# Mutating a nanobody against a DUF1579 protein

A site that mixes hydrophobic and charged side chains poses a chemical problem: a binder must cover the greasy patches without stranding a charge away from water. The strands and loops of this DUF1579 domain-containing protein from Actinomycetota presented such a site to a nanobody. All structures and binding outcomes here were computed by a model, and none was measured in an assay.

Target sequence: MPDDASALEPLIGTWDIEASAPGGEWSGTGRTTFEWLLGHAFVLERSAVDHPDAPDSHAVVAPAAEGHGWTQHYFDSRGVVRLYEMGFDGREWTLLRRTPDFSPLSFHQRYVGTFSEDGGVIDGQWEMSDDGAEWRSDFRLTYRRVR

Starting nanobody: QVQLQESGGGLVAAGGSLRLSCAASGNISIIQIYGWYRQAPGKERELVASITFDGYTKYADSVKGRFTISRDNAKNTVYLAMASLKPEDTAVYYCAASVSDSIWALIGFEGAYNYWGQGTQVTVSS

Computed backbone of the complex, before any changes:
């Protein structure tokens, strides 16, 4: 049985995002919205970085075809298309990509984020792995709810 | 470690062309984005062009239509073909590489680039 989409309610809304190097060498900002799509069947994510030359992105979160959890289907204006396994338990949000898809990479990707108790902050980071076992930081990505 | 070595710089008349090369060696399989930067005397270093592993490119507005970034994965080499050169293009040109696939590296945050070459001088005479 697919998971109930209502479990994703804590994501719904508008968030300011901040990305930064693990060592603080750079930082950047943007905006992400999550909204219900086709009733409550899916969640639509729209993201934009605060830079005129940055690609915008959309993603659709759908129930996983098998087992538990979700799939995030990611698209951006470069023509990149990627699929992530998505987990969410109300506190920890994970995205994982290990299998070649439409826009392959030479490494695996993972996001791990933790919601604050009031649900207003997601503090997390993107990571990379060559083998799927040892992971290194790529960049931090924090979401702060606007409303 | 990754090493980057530029070549192809020199003196050229306005309206002329040059092609810069950047040979990458070492543990290059981890590189996701290459960029060309330039720094004119007394100016901050700026991104000229970048290219991702899968071939997506981005250019500074000042060079669009005149410069082309490309890569040859078999030779581990990145090129910057420069045409219709202007005196304002005079600068030291640097090859740089990032291990990140993030849009932050693509749009030219210098701190997102992990490896840098030593630079090659391009001088465009009027």
């Amino acid at each position: 049985m697919p998971d109930d989409a209502s479990a994703l309610e804590p994501l719904i809304g508008t968030w300011d995002i901040e990305a930064s190097a693990p060592g603080g060498e750079w930082s950047g900002t943007g905006r992400t919205t999550f909204e219900w799509l086709l009733g409550h069947a899916f969640v639509l994510e729209r993201s934009a970085v605060d830079h005129p030359d940055a690609p915008d992105s959309h993603a659709v979160v759908a129930p996983a075809a098998e087992g538990h959890g979700w799939t995030q289907h990611y698209f951006d204006s470069r023509g990149v298309v990627r699929l992530y396994e998505m987990g969410f338990d109300g506190r920890e949000w994970t995205l994982l990509r290990r299998t070649p898809d439409f826009s392959p990479l030479s490494f695996h990707q993972r996001y791990v984020g933790t919601f604050s108790e009031d649900g207003g902050v997601i503090d997390g980071q993107w990571e990379m792995s060559d083998d799927g076992a040892e992971w290194r930081s790529d960049f931090r990505l924090t979401y702060r709810r606007v409303r | 470690q990754v090493q980057l070595q530029e070549s192809g710089g020199g003196l050229v008349a306005a309206g002329g062309s040059l092609r810069l090369s950047c040979a990458a060696s070492g543990n290059i399989s981890i590189i996701q984005i290459y960029g060309w930067y330039r720094q004119a005397p007394g100016k901050e270093r700026e991104l000229v062009a970048s290219i991702t592993f899968d071939g997506y490119t981005k250019y500074a507005d000042s060079v669009k239509g005149r410069f082309t970034i490309s890569r040859d994965n078999a030779k581990n080499t990145v090129y910057l073909a420069m045409a219709s050169l202007k005196p304002e293009d005079t600068a030291v040109y640097y090859c740089a590489a990032s291990v990140s696939d993030s849009i932050w590296a693509l749009i030219g945050f210098e701190g997102a680039y992990n490896y840098w070459g030593q630079g090659t001088q391009v001088t465009v005479s009027s």

Residues are numbered sequentially along each chain, not by an antibody scheme. Mutations always refer to the binder.

Initially, the binder's CDR3 made most contacts, with W104 against target A19, W26, G28, V49 and F139. CDR1 reached target S106 and F107, while CDR2 met target R78 and, through a salt bridge from K58, target D53. This was the first working design, the best so far against which a new design was judged.

## Design 1: D101->L and W104->L

Introducing D101->L and W104->L greatly decreased predicted affinity, and no reliable pose emerged. In CDR3, D101 had formed a salt bridge with target R82, and W104 had covered the patch around target W26. Leucine supplies neither a charge nor a flat ring, so either mutation could have been responsible.

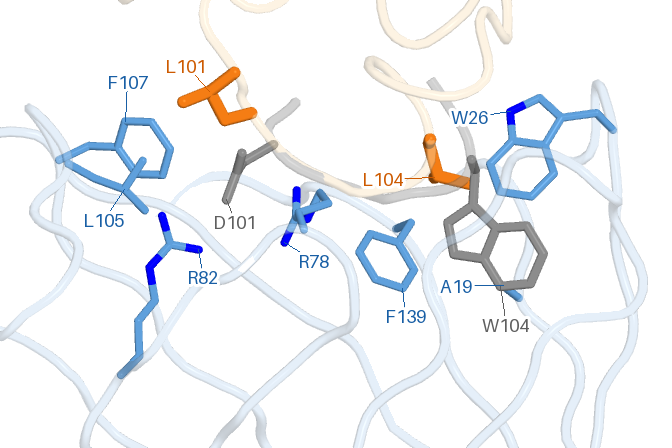
W104->L and D101->L near target W26, R82 and L105, with old side chains gray, new ones orange and target residues blue. Throughout, dashed lines are the polar contacts of just the one model drawn; the text goes by what most predictions agree on, which may be fewer bonds.

## Design 2: S29->A, Y56->L and G111->P

Due to S29->A, Y56->L and G111->P, the modelled interaction was severely undermined, leaving the pose uncertain. The hydrogen bond from S29 to target S106 used backbone, which alanine retains. Likelier costs were removing the CDR2 ring that lay against target R78, or constraining CDR3 with proline.

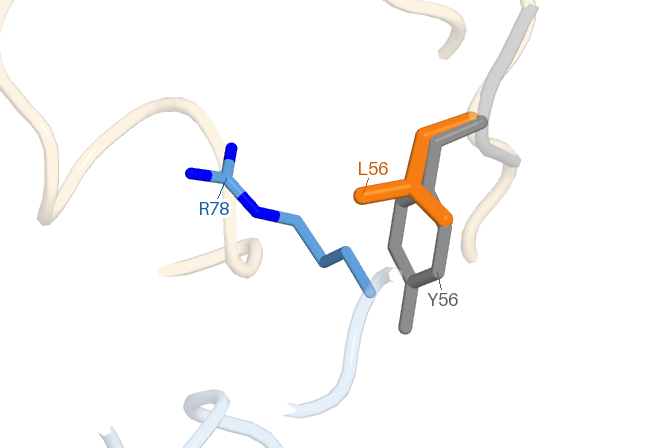
Y56->L beside target R78, overlaid on the earlier pose.

## Design 3: T52->K, D101->Y and A112->P

Where T52->K, D101->Y and A112->P were made, predicted affinity fell steeply. Without a dependable pose, the causes remained conjecture: lysine added positive charge near target R78, tyrosine removed the charge partnering target R82, and proline restricted the backbone beside target W26.

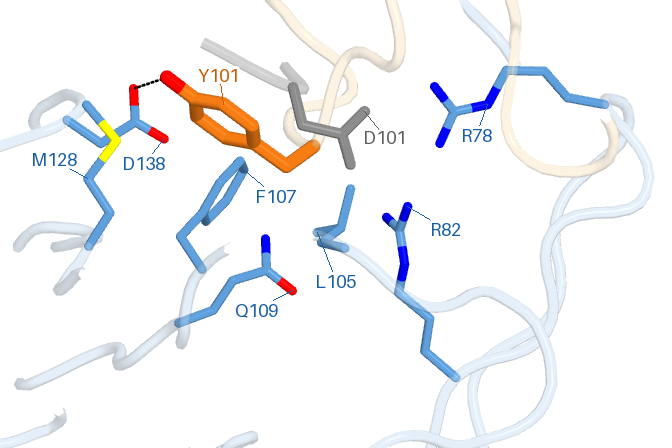
D101->Y near target R82, L105 and F107.

## Design 4: D101->A and W104->F

With D101->A and W104->F, the binder was predicted to grip better, and this became the working design. A101 gave up the salt bridge but nestled against target F107 and M128, its backbone hydrogen-bonding to target D138. Binder D54 took over the pairing with target R82. F104 still covered target A19, W26 and V49, while binder Q32 lost its hydrogen bond to target S106 and reached M128. The smaller side chains may have let CDR3 settle differently, though neither was tested alone.

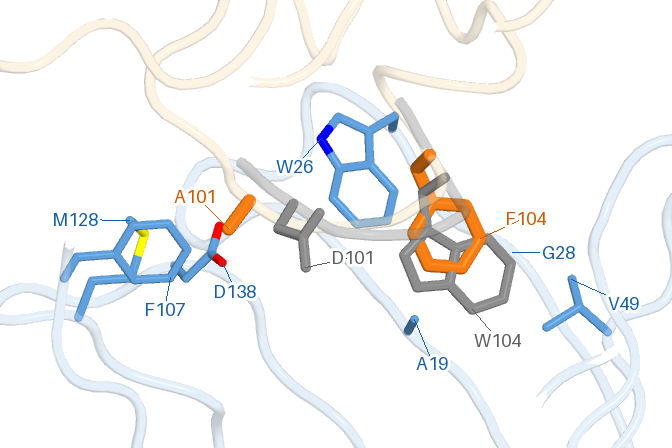
W104->F and D101->A among target A19, W26, V49, F107, M128 and D138.

## Design 5: S100->T and I107->V

Relative to the working design, S100->T with I107->V was expected to bind about the same and was not kept. Threonine preserved the hydroxyl's hydrogen bond to target D138 and also touched W26. Valine, still branched and nonpolar, retained isoleucine's contacts with target H51, D53 and A54.

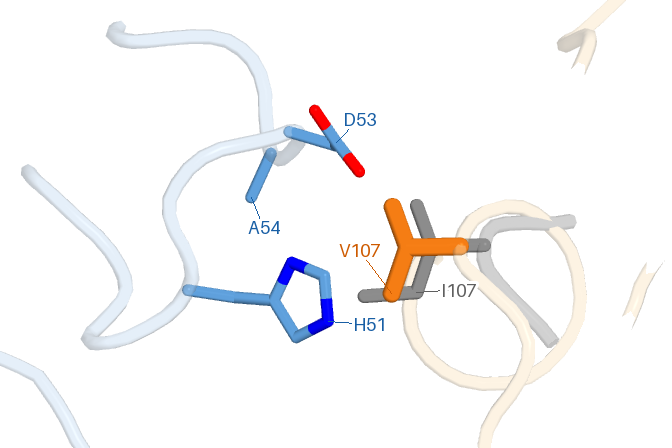
I107->V against target H51, D53 and A54.

## Design 6: Q32->W and I107->W

Introducing Q32->W and I107->W sharply lowered predicted affinity, and the model could not place the binder reliably. Q32 in CDR1 had rested against target F107 and M128, and I107 against the target's H51 loop. A bulky indole may have overfilled either space.

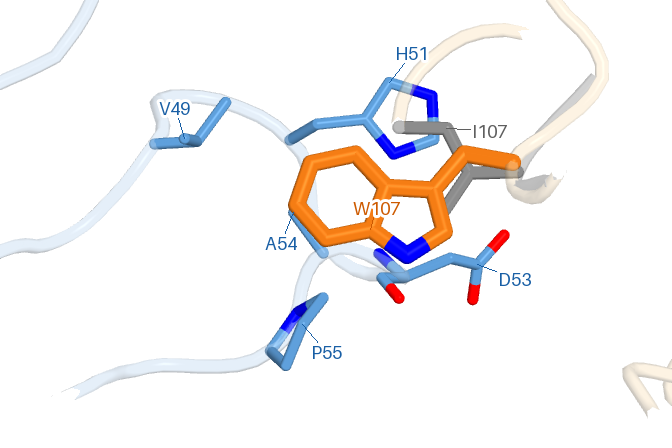
I107->W near target H51, D53 and A54, overlaid on the earlier pose.

## Design 7: D54->E and I103->L

After D54->E and I103->L, the modelled interaction was essentially undisturbed, and the working design stood. The longer acid still paired with target R82. L103 kept target P55 but lost isoleucine's contacts with V49 and A54, while binder Q32 regained its hydrogen bond to target S106.

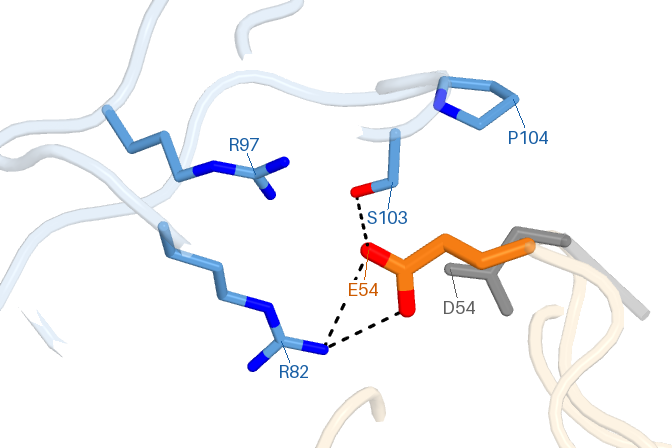
D54->E beside target R82 and P104.

## Design 8: L106->W and F109->Y

Where L106->W and F109->Y were made, predicted affinity climbed, and both were carried forward. L106 had only grazed target R78, whereas tryptophan lay against both R78 and P55. Y109 kept phenylalanine's contact with target H51 but lost W26. An indole suits arginine and proline surfaces, making W106 a plausible but unproven source of the gain.

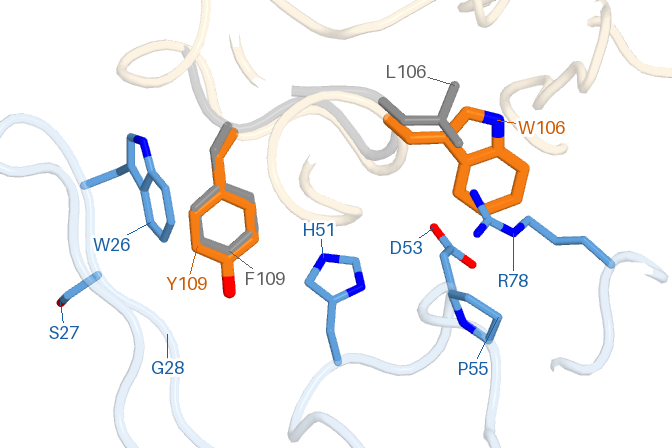
F109->Y and L106->W near target W26, H51, P55 and R78.

## Design 9: F104->D and Y109->T

With F104->D and Y109->T, the predicted grip was far worse, with no trustworthy pose. Aspartate put a charge where a ring had covered target A19, W26, G28 and V49, and burying it would probably be costly. Threonine simultaneously removed the ring beside target H51.

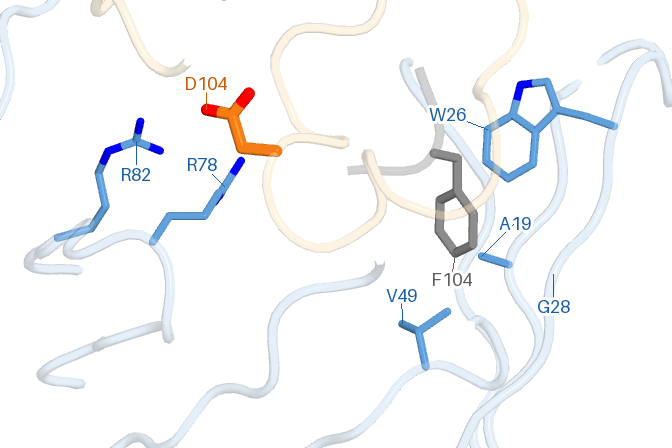
F104->D near target A19, W26, G28 and V49, overlaid on the earlier pose.

## Design 10: Q32->H, D54->L and V99->D

Relative to the working design, Q32->H, D54->L and V99->D together were predicted to bind far worse. D99 made a new salt bridge with target R136, but L54 abandoned the one with R82. H32 traded target M128 for L105, and binder A101 lost its backbone hydrogen bond to target D138. The new ion pair apparently could not offset the losses.

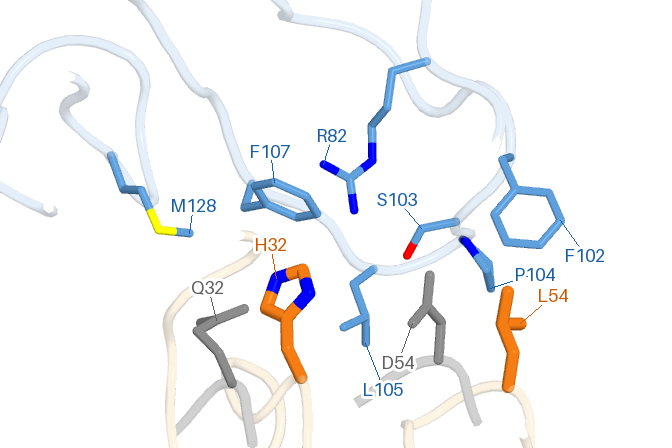
Q32->H and D54->L near target R82, P104, L105, F107 and M128.

## Design 11: S100->R, I107->D and A112->W

Introducing S100->R, I107->D and A112->W greatly reduced predicted affinity and left the pose unresolved. Aspartate brought like charge toward target D53. Arginine and tryptophan may have crowded the spots where small residues had met target D138 and W26, respectively.

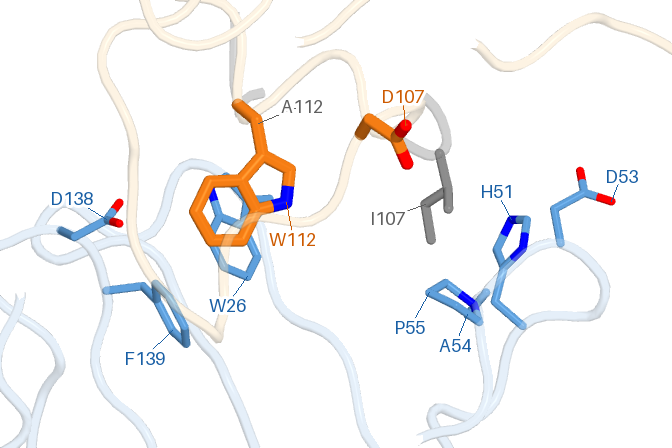
I107->D and A112->W near target W26, H51, D53 and A54, overlaid on the earlier pose.

## Design 12: I33->V, F53->S and I107->L

Due to I33->V, F53->S and I107->L, the modelled interaction was reinforced, giving a new working design. Position 33 had no lasting target contact before or after, S53 lost phenylalanine's packing against target S106, and L107 kept isoleucine's partners. Elsewhere, binder S102 gained target W26, while I103 lost target V49 and W106 lost target P55. These contacts did not explain the improvement.

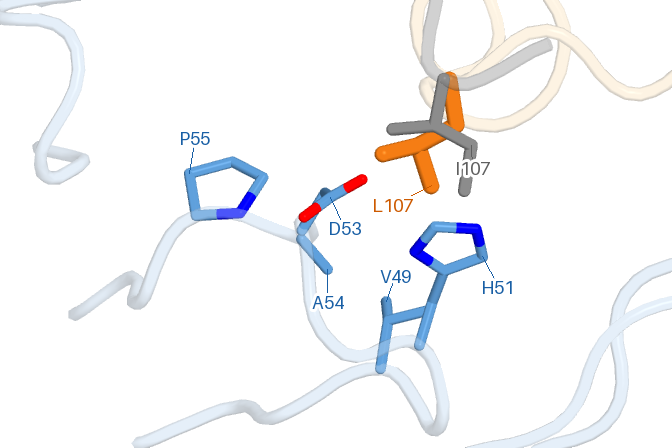
I107->L against target H51, D53 and A54.

## Design 13: S29->K and S53->D

Where S29->K and S53->D were made, predicted affinity was preserved, and neither was adopted. K29 formed a salt bridge with target D130, while D53, like the serine before it, only brushed the target. Water may have competed with the new ion pair, limiting its value.

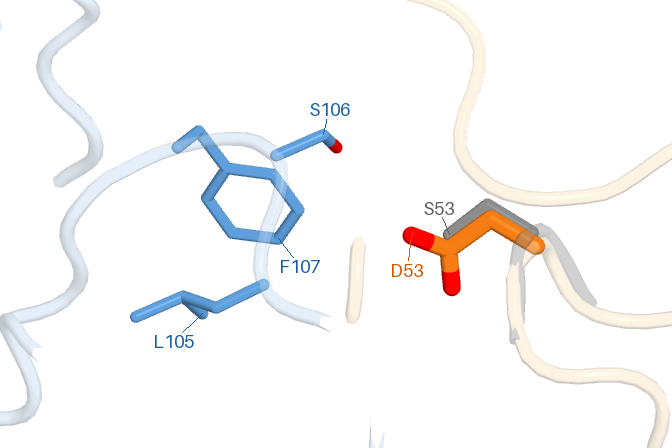
S53->D near target L105, S106 and F107.

## Design 14: D54->P, I103->V and L107->Q

With D54->P, I103->V and L107->Q, the binder was predicted to grip far worse, and no convincing pose remained. Proline removed the acid facing target R82, valine shortened the side chain against target P55, and glutamine made the contact beside target A54 polar. Their effects could not be separated.

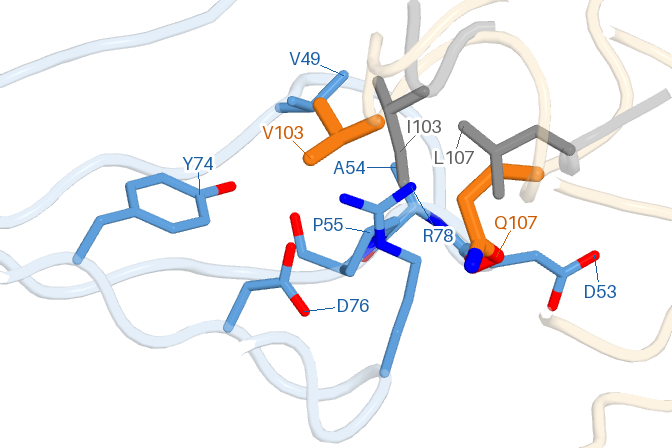
L107->Q and I103->V near target D53, A54 and P55.

## Design 15: Y56->T, W106->N and A112->M

Relative to the working design, Y56->T, W106->N and A112->M were expected to weaken binding greatly, and the pose was again uncertain. Small polar residues replaced the rings against target V80 and R78, probably sacrificing packing. Methionine added bulk beside target W26.

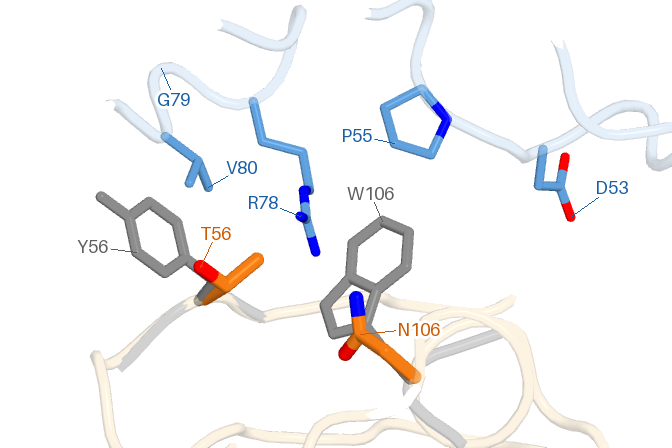
Y56->T and W106->N near target R78 and V80, overlaid on the earlier pose.

## Design 16: S53->L and D54->Y

Introducing S53->L and D54->Y decreased predicted affinity. L53 made only glancing contact. Y54 lay against target P104 and hydrogen-bonded to its backbone, but this apparently did not repay the lost salt bridge with target R82.

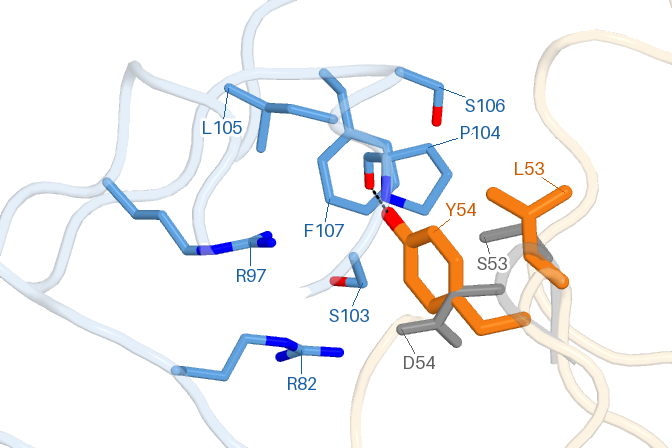
D54->Y and S53->L near target R82, P104, S106 and F107.

## Design 17: S53->D and F104->Y

After S53->D and F104->Y, the modelled interaction was about as strong as before, so the working design stayed. Binder D53 now hydrogen-bonded to target S106. Y104 retained phenylalanine's contacts with target A19, W26, G28 and V49, suggesting that the patch had room for a hydroxyl.

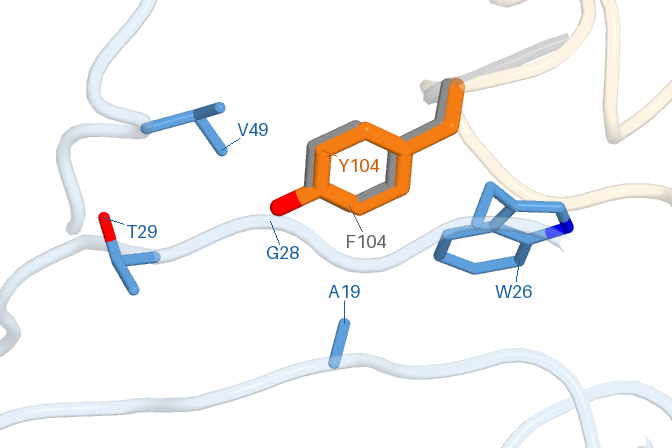
F104->Y against target A19, W26, G28 and V49.

## The final design

Design 12 was the best overall, carrying I33->V, F53->S, D101->A, W104->F, L106->W, I107->L and F109->Y. Its interface was modelled with confidence, and it was predicted to bind far better than the starting nanobody.

Final sequence: QVQLQESGGGLVAAGGSLRLSCAASGNISIIQVYGWYRQAPGKERELVASITSDGYTKYADSVKGRFTISRDNAKNTVYLAMASLKPEDTAVYYCAASVSASIFAWLGYEGAYNYWGQGTQVTVSS

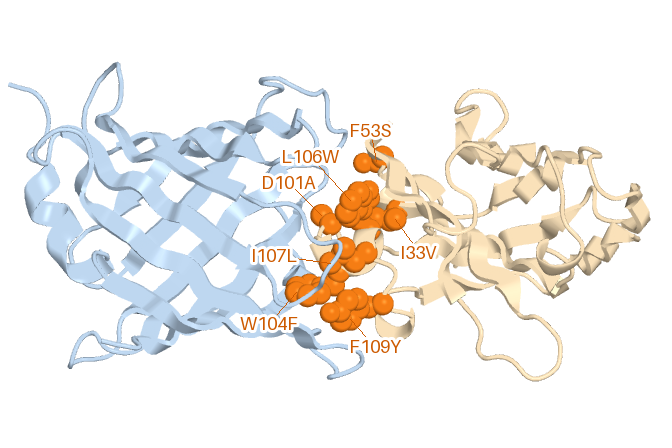
The final complex, with the target pale blue, the binder pale orange and mutated side chains as orange spheres.

## What this target wants from a binder

Because mutations came in groups, these preferences are inferences. The predictions favored an interface carried by CDR3, with phenylalanine or tyrosine at binder position 104 over the target's A19, W26 and V49 patch. They favored an aliphatic residue at 107 beside target A54, and rings at 106 and 109 against target R78 and H51. Small residues suited the rest: serine or threonine at 100 for target D138, alanine at 101 against target F107, and alanine at 112 against target W26.

Outside CDR3, the predictions favored an acid at binder position 54 for target R82. The best design also retained Q32, Y56 and K58, the last paired with target D53, while binder position 53 tolerated small polar residues.

The features to avoid, each seen only in designs predicted to bind worse, were nonaromatic residues at 56 or 104, polar or bulky residues at 107, bulk at 101 or 112, new prolines in the binding loops, and removal of the acid at 54.